# Side-chain swaps in a nanobody designed against an Enterobacterales thioredoxin

The chosen site on this Enterobacterales thioredoxin posed a problem of mixed chemistry. Aliphatic and aromatic side chains on its helices and strands lay beside loops rich in charged residues and backbone polar groups. A binder had to cover the nonpolar surface without leaving the neighbouring polar groups short of partners. All structures and outcomes described here were computed by a structural model and remain unverified by measurement.

Target sequence: MLDHYTVALEQWKGKQVYLNFWSASCGGCLAEMAALDKLSQQYPQDIVVVAINTDPQQVDISPLLAQRNISYPVIRDQLGITQERYQVIGTPTSFMIDRNGKVTELHQGARNEKDLTLLFQQWATGA

Starting nanobody sequence: DVQLVESGGGLVQPGGSLRLSCAASESISNYAIMAWYRQGPGEQRELVAVIILDLPGIYADSVKGRFTISRDNAKNMVYLLMSNLRPEDTAVYYCNRFYRDPWGQGTQVTVSS

The predicted pose of the binder on its target:
């Protein structure tokens, strides 16, 4: 069962979605968090960041998210069903989903803040 | 581009169940996000349930615990299982990928004694 962090469904209407698979033991994932949170707040009308946590059920991720002041929604894939089906074999892995709900890019690995910033800037202006 | 055909609606008593189906004209595996919407008489169309990839659904508060969204990419289908139906659930139900025209004709659900 996914943990249901509060997600207002209307916030997703008409937006592009950056879907990010991550785990608490993934250094590259943790290094991206601040930039993703900052960028999600810079483009609130264009992009929503949604994170899928891949840690086992017994790992409590709530303190980590609170300590880092993460504001974007985080959903848990505790059973690993989506990871297996979409062959997400490493973290971070991200999907860029356009305003039509269609995956336009799959990226494996971390991006540094400079690259994430350029990516979001270009993506927000190219609807 | 994609055509979506909703079915499975009907007249049902309060407390009853229905399963809505959505057949797609192209592979739904191209769409990470699929959703069900509903529109009651004189109301705006509202988002009811969202499914992202194969993750368990995300639901409007009014239907949590009663409705289940699912998808079968192999059969090119999206489903909405509705249980413990109430008169307030009466509406035309639509599936769609992100409020994109054109919408399908929808399927009518009527919950009344």
């Amino acid at each position: 069962m996914l943990d249901h962090y509060t997600v207002a469904l209307e916030q997703w209407k008409g937006k592009q979605v950056y879907l990010n698979f991550w785990s608490a033991s993934c250094g590259g994932c943790l290094a991206e968090m601040a930039a993703l949170d900052k960028l999600s707040q810079q483009y609130p009308q264009d992009i929503v960041v949604v994170a899928i946590n891949t840690d086992p059920q017994q790992v409590d991720i709530s303190p980590l998210l609170a300590q880092r002041n993460i504001s974007y929604p985080v959903i848990r894939d505790q059973l690993g069903i989506t990871q297996e089906r979409y062959q997400v074999i490493g973290t971070p892995t991200s999907f860029m989903i356009d305003r039509n709900g269609k995956v336009t890019e799959l990226h494996q690995g971390a991006r540094n803040e400079k690259d994430l910033t350029l990516l979001f800037q270009q993506w927000a202006t190219g609807a | 581009d994609v055509q979506l055909v909703e079915s499975g609606g009907g007249l049902v008593q309060p407390g009853g169940s229905l399963r809505l189906s959505c057949a797609a004209s192209e592979s739904i595996s191209n769409y990470a996000i699929m959703a069900w919407y509903r529109q009651g008489p004189g109301e705006q169309r509202e988002l009811v349930a969202v499914i992202i990839l194969d993750l368990p659904g995300i639901y409007a508060d009014s239907v949590k615990g009663r409705f289940t969204i699912s998808r079968d990419n192999a059969k090119n289908m999206v489903y909405l299982l509705m249980s413990n139906l109430r008169p307030e659930d009466t509406a035309v139900y639509y599936c769609n990928r992100f409020y994109r025209d054109p919408w399908g004709q929808g399927t009518q659900v009527t919950v009344s004694s």

Residues are numbered sequentially along each chain, not by an antibody scheme. In the starting model, the binder's CDR1 made backbone hydrogen bonds with target Gly101 and Val103, its CDR2 covered the nonpolar surface, and its CDR3 met target Lys13 and Asn100. Each candidate was made from, and compared with, the best design so far, called the baseline.

## Valine in place of Ile58

Predicted binding with valine in place of binder Ile58 was worse than that of the baseline, which was retained. This CDR2 isoleucine had rested against target Leu9. Valine is only one carbon shorter, yet the candidate could not be positioned reliably on the target, so no new contacts were available to explain the loss.

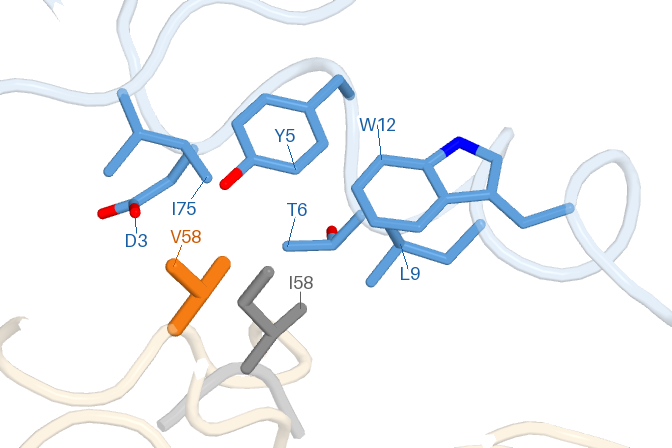
Valine (orange) in place of binder Ile58 (gray), with target residues in blue, including Tyr5, Leu9, Trp12 and Ile75. Dashes in these pictures mark polar contacts in a single prediction; the discussion ignores those that don't recur across predictions.

## Threonine in place of Asn30, glutamine in place of Phe98 and lysine in place of Arg100

With threonine in place of binder Asn30, glutamine in place of Phe98 and lysine in place of Arg100, modelled binding improved, and this candidate became the baseline.

In CDR3, Phe98 had only grazed the target, whereas Gln98 hydrogen-bonded to the backbone of target Trp12, Gly14, Lys15 and Gly101. An amide can both donate and accept hydrogen bonds, which a phenyl ring cannot. The other swaps gave up hydrogen bonds, to target Val103 from CDR1 position 30 and to target Asn100 from CDR3 position 100. Binder Val50 also gained contact with target Trp12. The glutamine was a plausible source of the gain, but the swaps were not separated here.

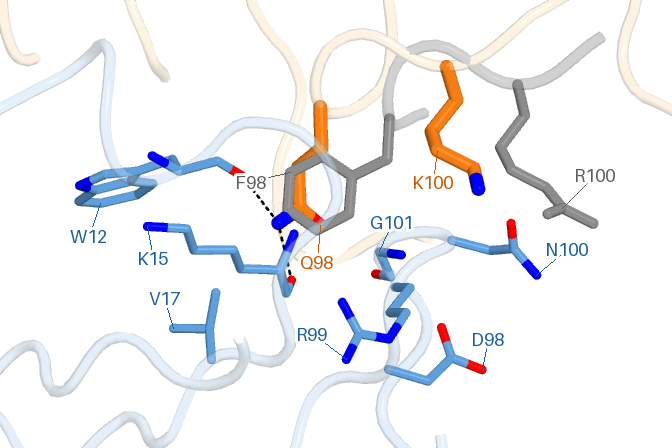
Glutamine in place of binder Phe98 and lysine in place of Arg100, with target Trp12, Lys15, Arg99, Asn100 and Gly101.

## Arginine in place of Leu55

With arginine in place of binder Leu55, computed binding fell, and the swap was dropped. This CDR2 leucine had packed against target Ile52, and the arginine candidate yielded no trustworthy arrangement of the complex. A long, charged side chain may have been difficult to accommodate against an aliphatic neighbour.

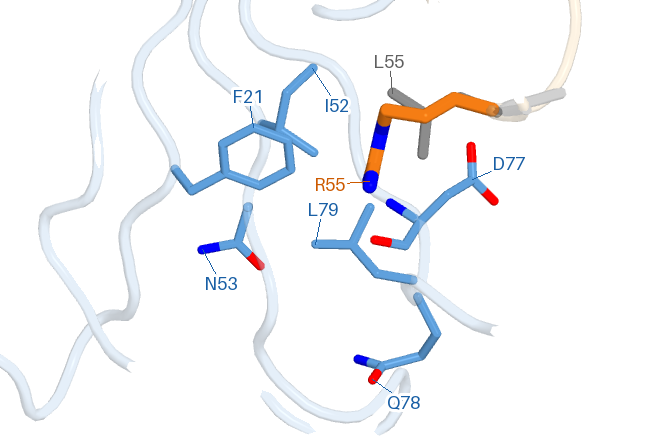
Arginine in place of binder Leu55, superimposed on the baseline pose, with target Phe21, Ile52 and Asp77.

## Alanine in place of Leu53

Binding with alanine in place of binder Leu53 was predicted to be weaker than the baseline's. The leucine, in CDR2, had sat among target Leu19, Phe21, Thr82 and Tyr86. No dependable pose emerged for the alanine candidate, probably because a methyl group could not fill this largely nonpolar space. Leu53 was kept.

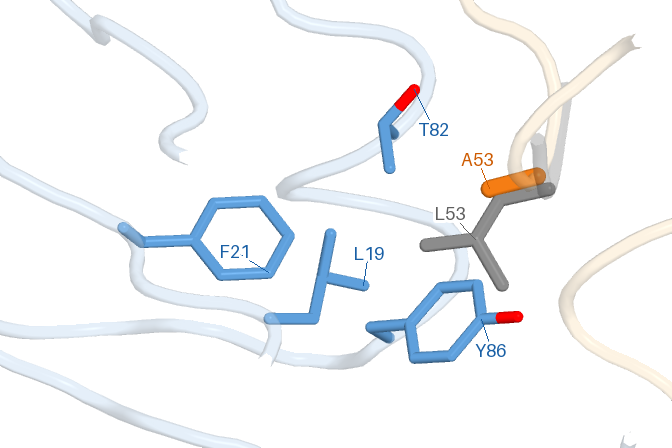
Alanine in place of binder Leu53, with target Leu19, Phe21, Thr82 and Tyr86.

## Isoleucine in place of Val50

Predicted binding with isoleucine in place of binder Val50 improved greatly, and the swap entered the baseline. Both CDR2 residues contacted target Leu9 and Trp12, so the extra carbon may simply have filled the space against this helix better.

Other contacts shifted too. Backbone hydrogen bonds appeared between binder Ile33 and target Gly101, and between binder framework residue Arg45 and target Lys13. Binder Gln98 packed against target Gly14 but released Gly101, and binder Leu53 left target Phe21. The gain may thus have reflected a better seating of the whole nanobody.

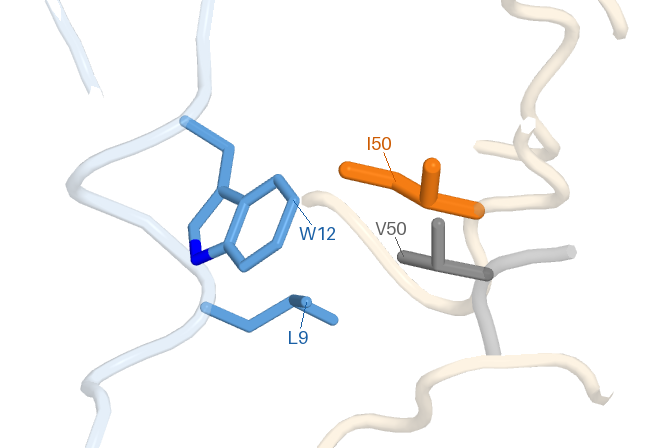
Isoleucine in place of binder Val50, with target Leu9 and Trp12.

## Phenylalanine in place of Asp54

With phenylalanine in place of binder Asp54, modelled binding fell, and the baseline stood. The CDR2 aspartate had formed a salt bridge with target Arg85. Phenylalanine lay against target Arg85 and Tyr86, and the binder backbone at positions 54 and 55 hydrogen-bonded to target Thr82. These additions apparently did not repay the lost charge pair and a looser hold by binder Gln98 on target Trp12 and Gly14.

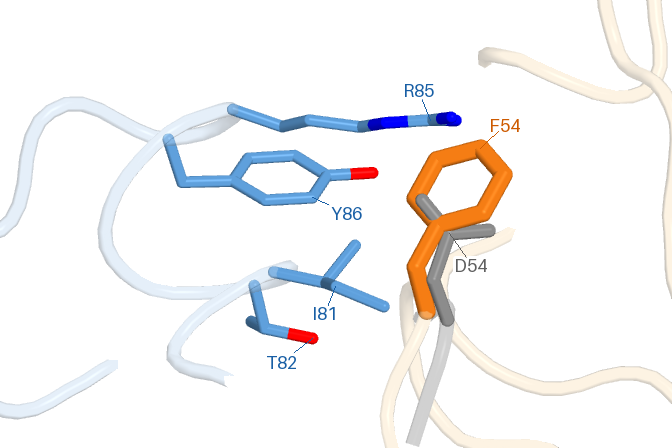
Phenylalanine in place of binder Asp54, with target Thr82, Arg85 and Tyr86.

## Leucine in place of Pro56

Computed binding with leucine in place of binder Pro56 was far worse than that of the baseline, and the swap was discarded. Leucine touched target Ile75, as the CDR2 proline had. However, the adjacent binder Leu55 exchanged target Ile52 and Asp77 for Ile81, and the bond from binder Arg45 to target Lys13 disappeared. Proline restricts the backbone and may have held the loop in a shape that suited the site.

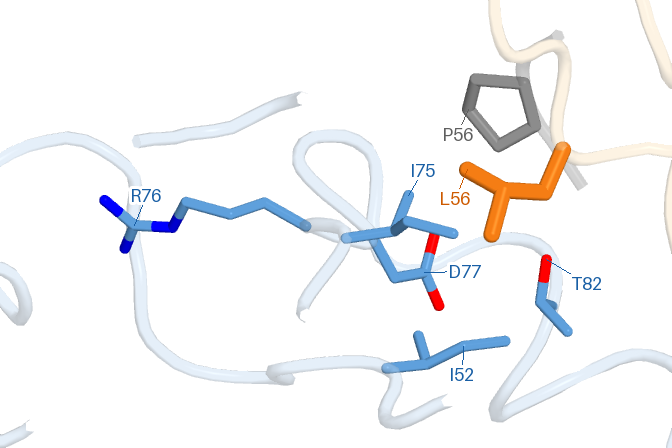
Leucine in place of binder Pro56, with the baseline binder overlaid on the new pose near target Ile52, Ile75, Asp77 and Thr82.

## Glutamate in place of Thr30, threonine in place of Leu55 and tyrosine in place of Pro56

With glutamate in place of binder Thr30, threonine in place of Leu55 and tyrosine in place of Pro56, predicted binding worsened sharply. None was carried forward.

Glu30 formed a salt bridge with target Lys102, where threonine had made only glancing contact. Thr55 hydrogen-bonded to target Thr82 but abandoned the leucine's packing against Ile52, Asp77 and Thr82. Tyr56 spread from target Ile75 onto those residues and hydrogen-bonded to Asp77 and Thr82. The new polar contacts may have been poor compensation for losing both leucine and proline, although no single swap could be blamed.

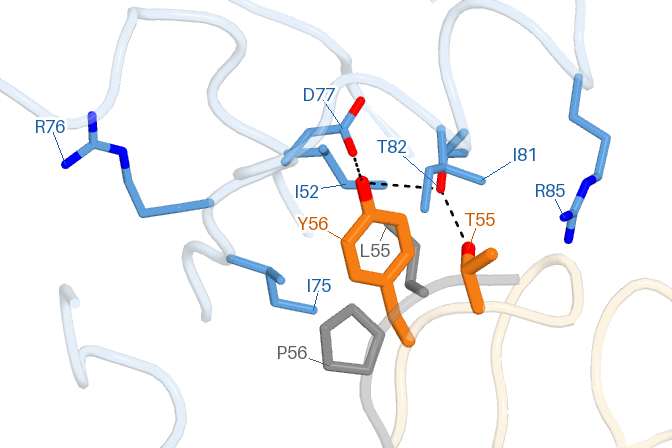
Tyrosine in place of binder Pro56 and threonine in place of Leu55, with target Ile52, Ile75, Asp77 and Thr82.

## Tyrosine in place of Gln98

With tyrosine in place of binder Gln98, expected binding fell steeply, so the glutamine stayed. Tyrosine preserved hydrogen bonds to the backbone of target Trp12 and Lys15, though not Gly14, and packed more widely, reaching target Val17 and Gly101. Binder Arg45 lost its bond to target Lys13. The rigid ring may have fitted between the target loops only by disturbing the surrounding interface.

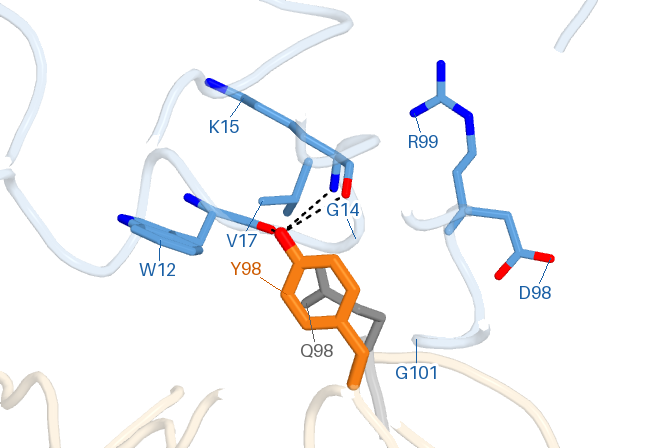
Tyrosine in place of binder Gln98, with target Trp12, Gly14, Lys15, Val17, Arg99 and Gly101.

## Threonine in place of Gln98

Modelled binding with threonine in place of binder Gln98 was much poorer than the baseline's, and this swap was also rejected. Threonine rested on target Asn100 and made none of the glutamine's hydrogen bonds, presumably because it was too short. Binder Ile33 and Arg45 lost their backbone bonds to the target as well. New contacts from binder Leu53 to target Phe21 and from binder Asn73 to target Tyr86 did not make up the difference.

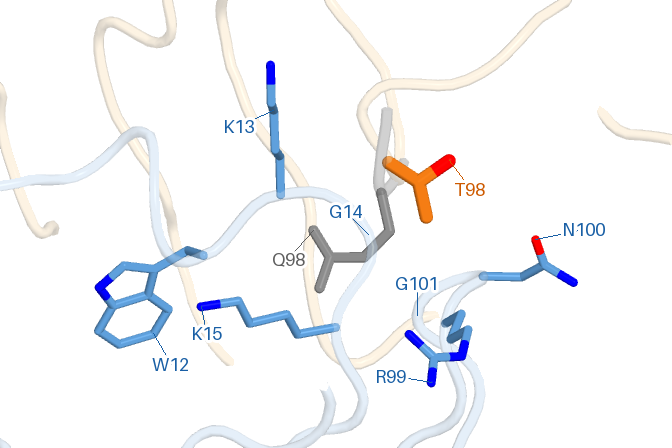
Threonine in place of binder Gln98, with target Trp12, Gly14, Lys15 and Asn100.

## Tryptophan in place of Gln98

Predicted binding with tryptophan in place of binder Gln98 worsened, leaving the baseline unchanged. The indole lay across target Trp12 to Gly14 and Arg99 to Gly101, but of the glutamine's hydrogen bonds only that to the Lys15 backbone survived. Binder Arg45 again released target Lys13. Taken together, the variants suggested that this position needed reach and hydrogen bonding without aromatic bulk.

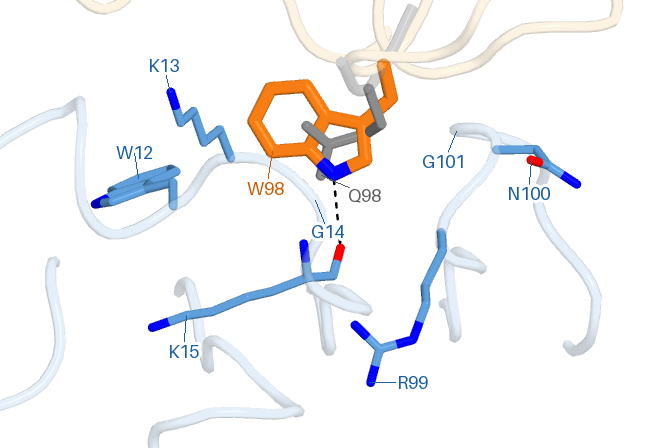
Tryptophan in place of binder Gln98, with target Trp12 to Lys15 and Arg99 to Gly101.

## Alanine in place of Thr30

With alanine in place of binder Thr30, computed binding fell, and threonine was retained. Both CDR1 residues merely brushed target Gly101 and Lys102, so their direct contacts did not explain the result. Binder Gln98 lost its hydrogen bond to target Trp12, which hinted at an indirect effect.

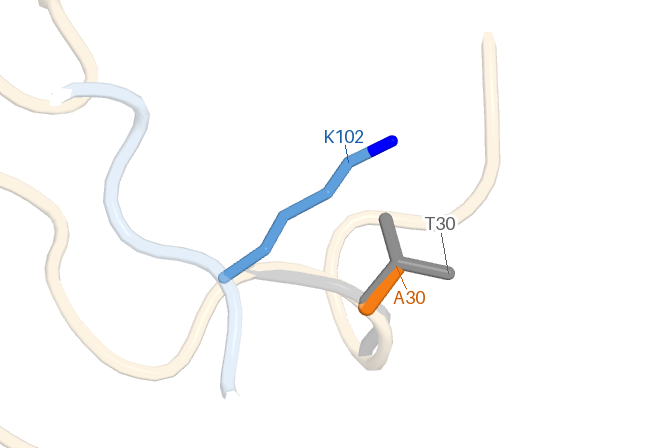
Alanine in place of binder Thr30, with target Lys102.

## Phenylalanine in place of Pro56

Binding with phenylalanine in place of binder Pro56 was predicted to be far below that of the baseline, and the proline remained. The ring extended beyond target Ile75 to Ile52, Asp77 and Thr82. Meanwhile binder Leu55 lost target Ile52, binder Leu53 lost target Thr82, and binder Arg45 lost target Lys13. New contacts from binder Asp54 to target Tyr86 and from binder Ile33 to target Trp12 did not compensate. As with leucine and tyrosine here, a larger residue seemed to come at the expense of its neighbours' packing.

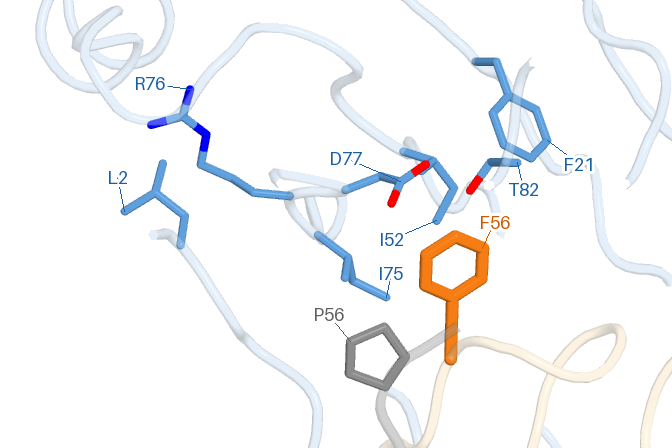
Phenylalanine in place of binder Pro56, with target Ile52, Ile75, Asp77 and Thr82.

## Aspartate in place of Tyr31, threonine in place of Ile58 and valine in place of Tyr99

With aspartate in place of binder Tyr31, threonine in place of Ile58 and valine in place of Tyr99, modelled binding worsened greatly, and all were discarded.

The nanobody shifted on the target. Tyr31 had lain against target Lys102, but Asp31 found no stable partner. Position 58 moved from target Leu9, Trp12 and Ile75 to Ile81 and Arg85, and position 99 from target Lys13 to Ile61, Val74, Ile75 and Arg76. Binder Ile33 and Arg45 also lost target contacts. Removing several large side chains together probably undermined the original pose, but their separate effects were unresolved.

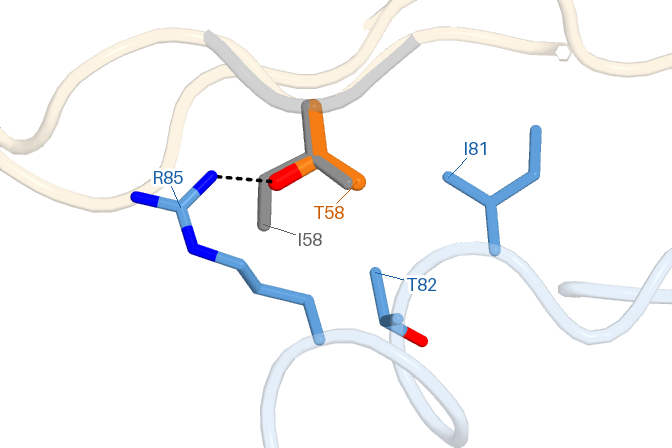
Threonine in place of binder Ile58, with the baseline binder overlaid on the new pose near target Ile81, Thr82 and Arg85.

## Tryptophan in place of Tyr99

With tryptophan in place of binder Tyr99, predicted binding fell markedly, and the swap was not kept. Both CDR3 rings packed against target Lys13. However, binder Arg45 lost its bond to that lysine, and binder Gln98 lost its hydrogen bond to target Trp12 and its packing on Gly14. Despite new contacts from binder Leu53 to target Phe21 and from binder Arg97 to target Asn100, the larger ring appeared to unsettle the hold on the Lys13 loop.

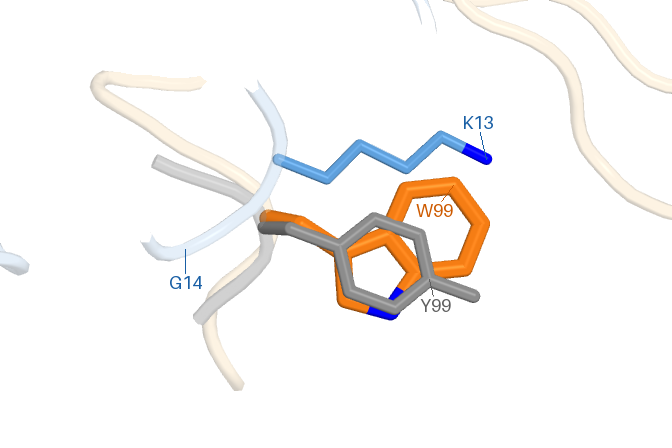
Tryptophan in place of binder Tyr99, with target Lys13 and Gly14.

## Valine in place of Ile58, on the current baseline

Computed binding with valine in place of binder Ile58 was better than that of the baseline, and the swap was adopted. Valine kept the isoleucine's contacts with target Leu9, Trp12 and Ile75 and added Tyr5. The backbone of binder Asp54 gained a hydrogen bond to target Thr82, and binder Leu55 reached target Leu19.

The same swap had been unfavourable in the starting design, so its effect depended on the intervening changes. One possibility was that the larger binder Ile50, which shared target Leu9 and Trp12, now favoured a smaller neighbour, but this pairing was not isolated.

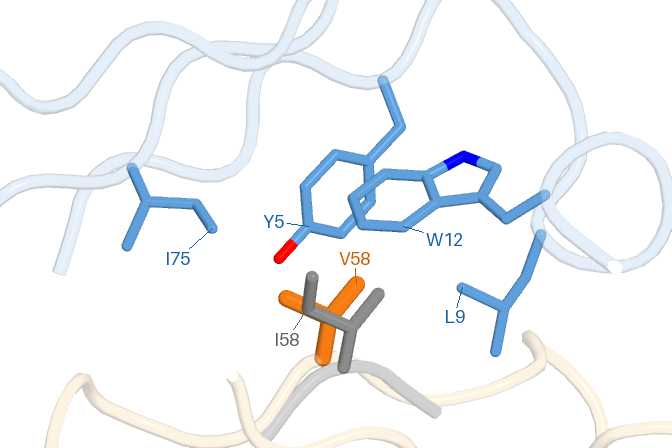
Valine in place of binder Ile58, with target Tyr5, Leu9, Trp12 and Ile75.

## Glutamate in place of Tyr31, histidine in place of Arg97 and threonine in place of Lys100

With glutamate in place of binder Tyr31, histidine in place of Arg97 and threonine in place of Lys100, expected binding worsened severely, and the baseline stood. Tyr31 had contacted target Lys102, Arg97 had contacted target Asn100, and Lys100 had skimmed target Arg99 and Asn100. All of the swaps therefore faced the same target loop. The model could not place this candidate with confidence, leaving the cause unassigned.

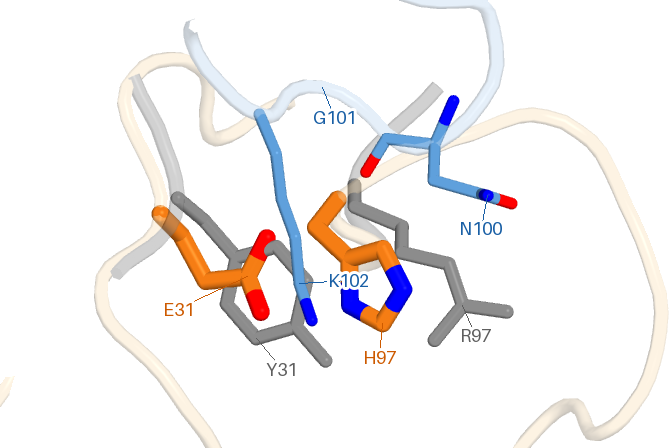
Glutamate in place of binder Tyr31 and histidine in place of Arg97, superimposed on the baseline pose, with target Asn100, Gly101 and Lys102.

## Glutamate in place of Val58

With glutamate in place of binder Val58, modelled binding fell far below the baseline, and valine was retained. Glutamate still touched target Tyr5 and Trp12 but lost Leu9 and Ile75. Binder Leu55 withdrew from target Leu19, and binder Arg45 from target Lys13. New hydrogen bonds from binder Asp54 to target Thr82 and from binder Gln98 to target Gly101 probably could not offset placing a carboxylate on a nonpolar patch.

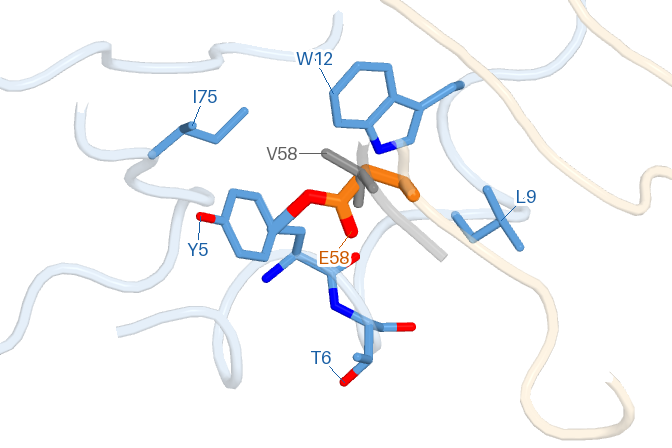
Glutamate in place of binder Val58, with target Tyr5, Leu9, Trp12 and Ile75.

## The best design and the preferences of the site

The best design carried threonine in place of binder Asn30, isoleucine in place of Val50, valine in place of Ile58, glutamine in place of Phe98 and lysine in place of Arg100. Its predicted binding was far better than that of the starting nanobody, and its interface was modelled with confidence.

Final nanobody sequence: DVQLVESGGGLVQPGGSLRLSCAASESISTYAIMAWYRQGPGEQRELVAIIILDLPGVYADSVKGRFTISRDNAKNMVYLLMSNLRPEDTAVYYCNRQYKDPWGQGTQVTVSS

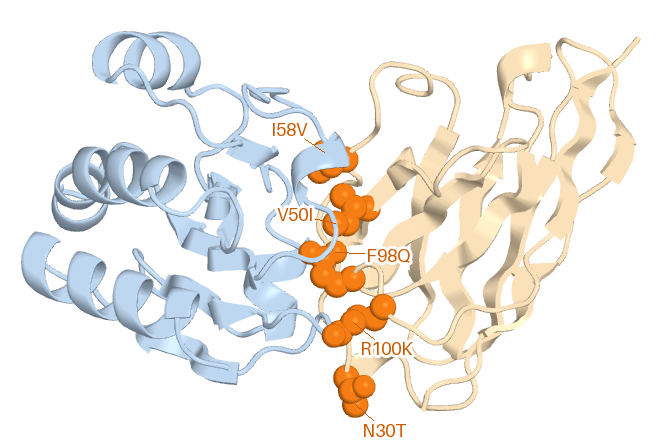
The final complex, with the target in pale blue, the binder in pale orange and the side chains that differ from the start as orange spheres.

The predictions favoured a closely fitted aliphatic core in the binder's CDR2. Ile50 lay against target Trp12, and Val58, advantageous only in the later background, covered target Tyr5, Leu9, Trp12 and Ile75. Binder Leu53 met target Leu19, Thr82 and Tyr86, while binder Leu55 met target Ile52, with Pro56 probably maintaining the loop's shape.

Around this core, the predictions favoured an acid at binder position 54 to pair with target Arg85, and a slender amide at position 98 to reach the backbone of target Trp12 and Lys15. They also favoured retaining threonine at binder position 30 and tyrosine at position 99. Backbone hydrogen bonds from binder Ala32 and Ile33 to target Gly101, and from binder Arg45 to target Lys13, supported the pose. The Arg45 bond vanished in many weaker candidates.

The changes to avoid, according to the model, were charge at binder positions 55 and 58, truncation of Leu53, larger residues in place of Pro56 or Tyr99, and aromatic or short side chains in place of Gln98. Extra contact from a bulkier residue repeatedly came with weaker predicted binding when existing contacts were displaced.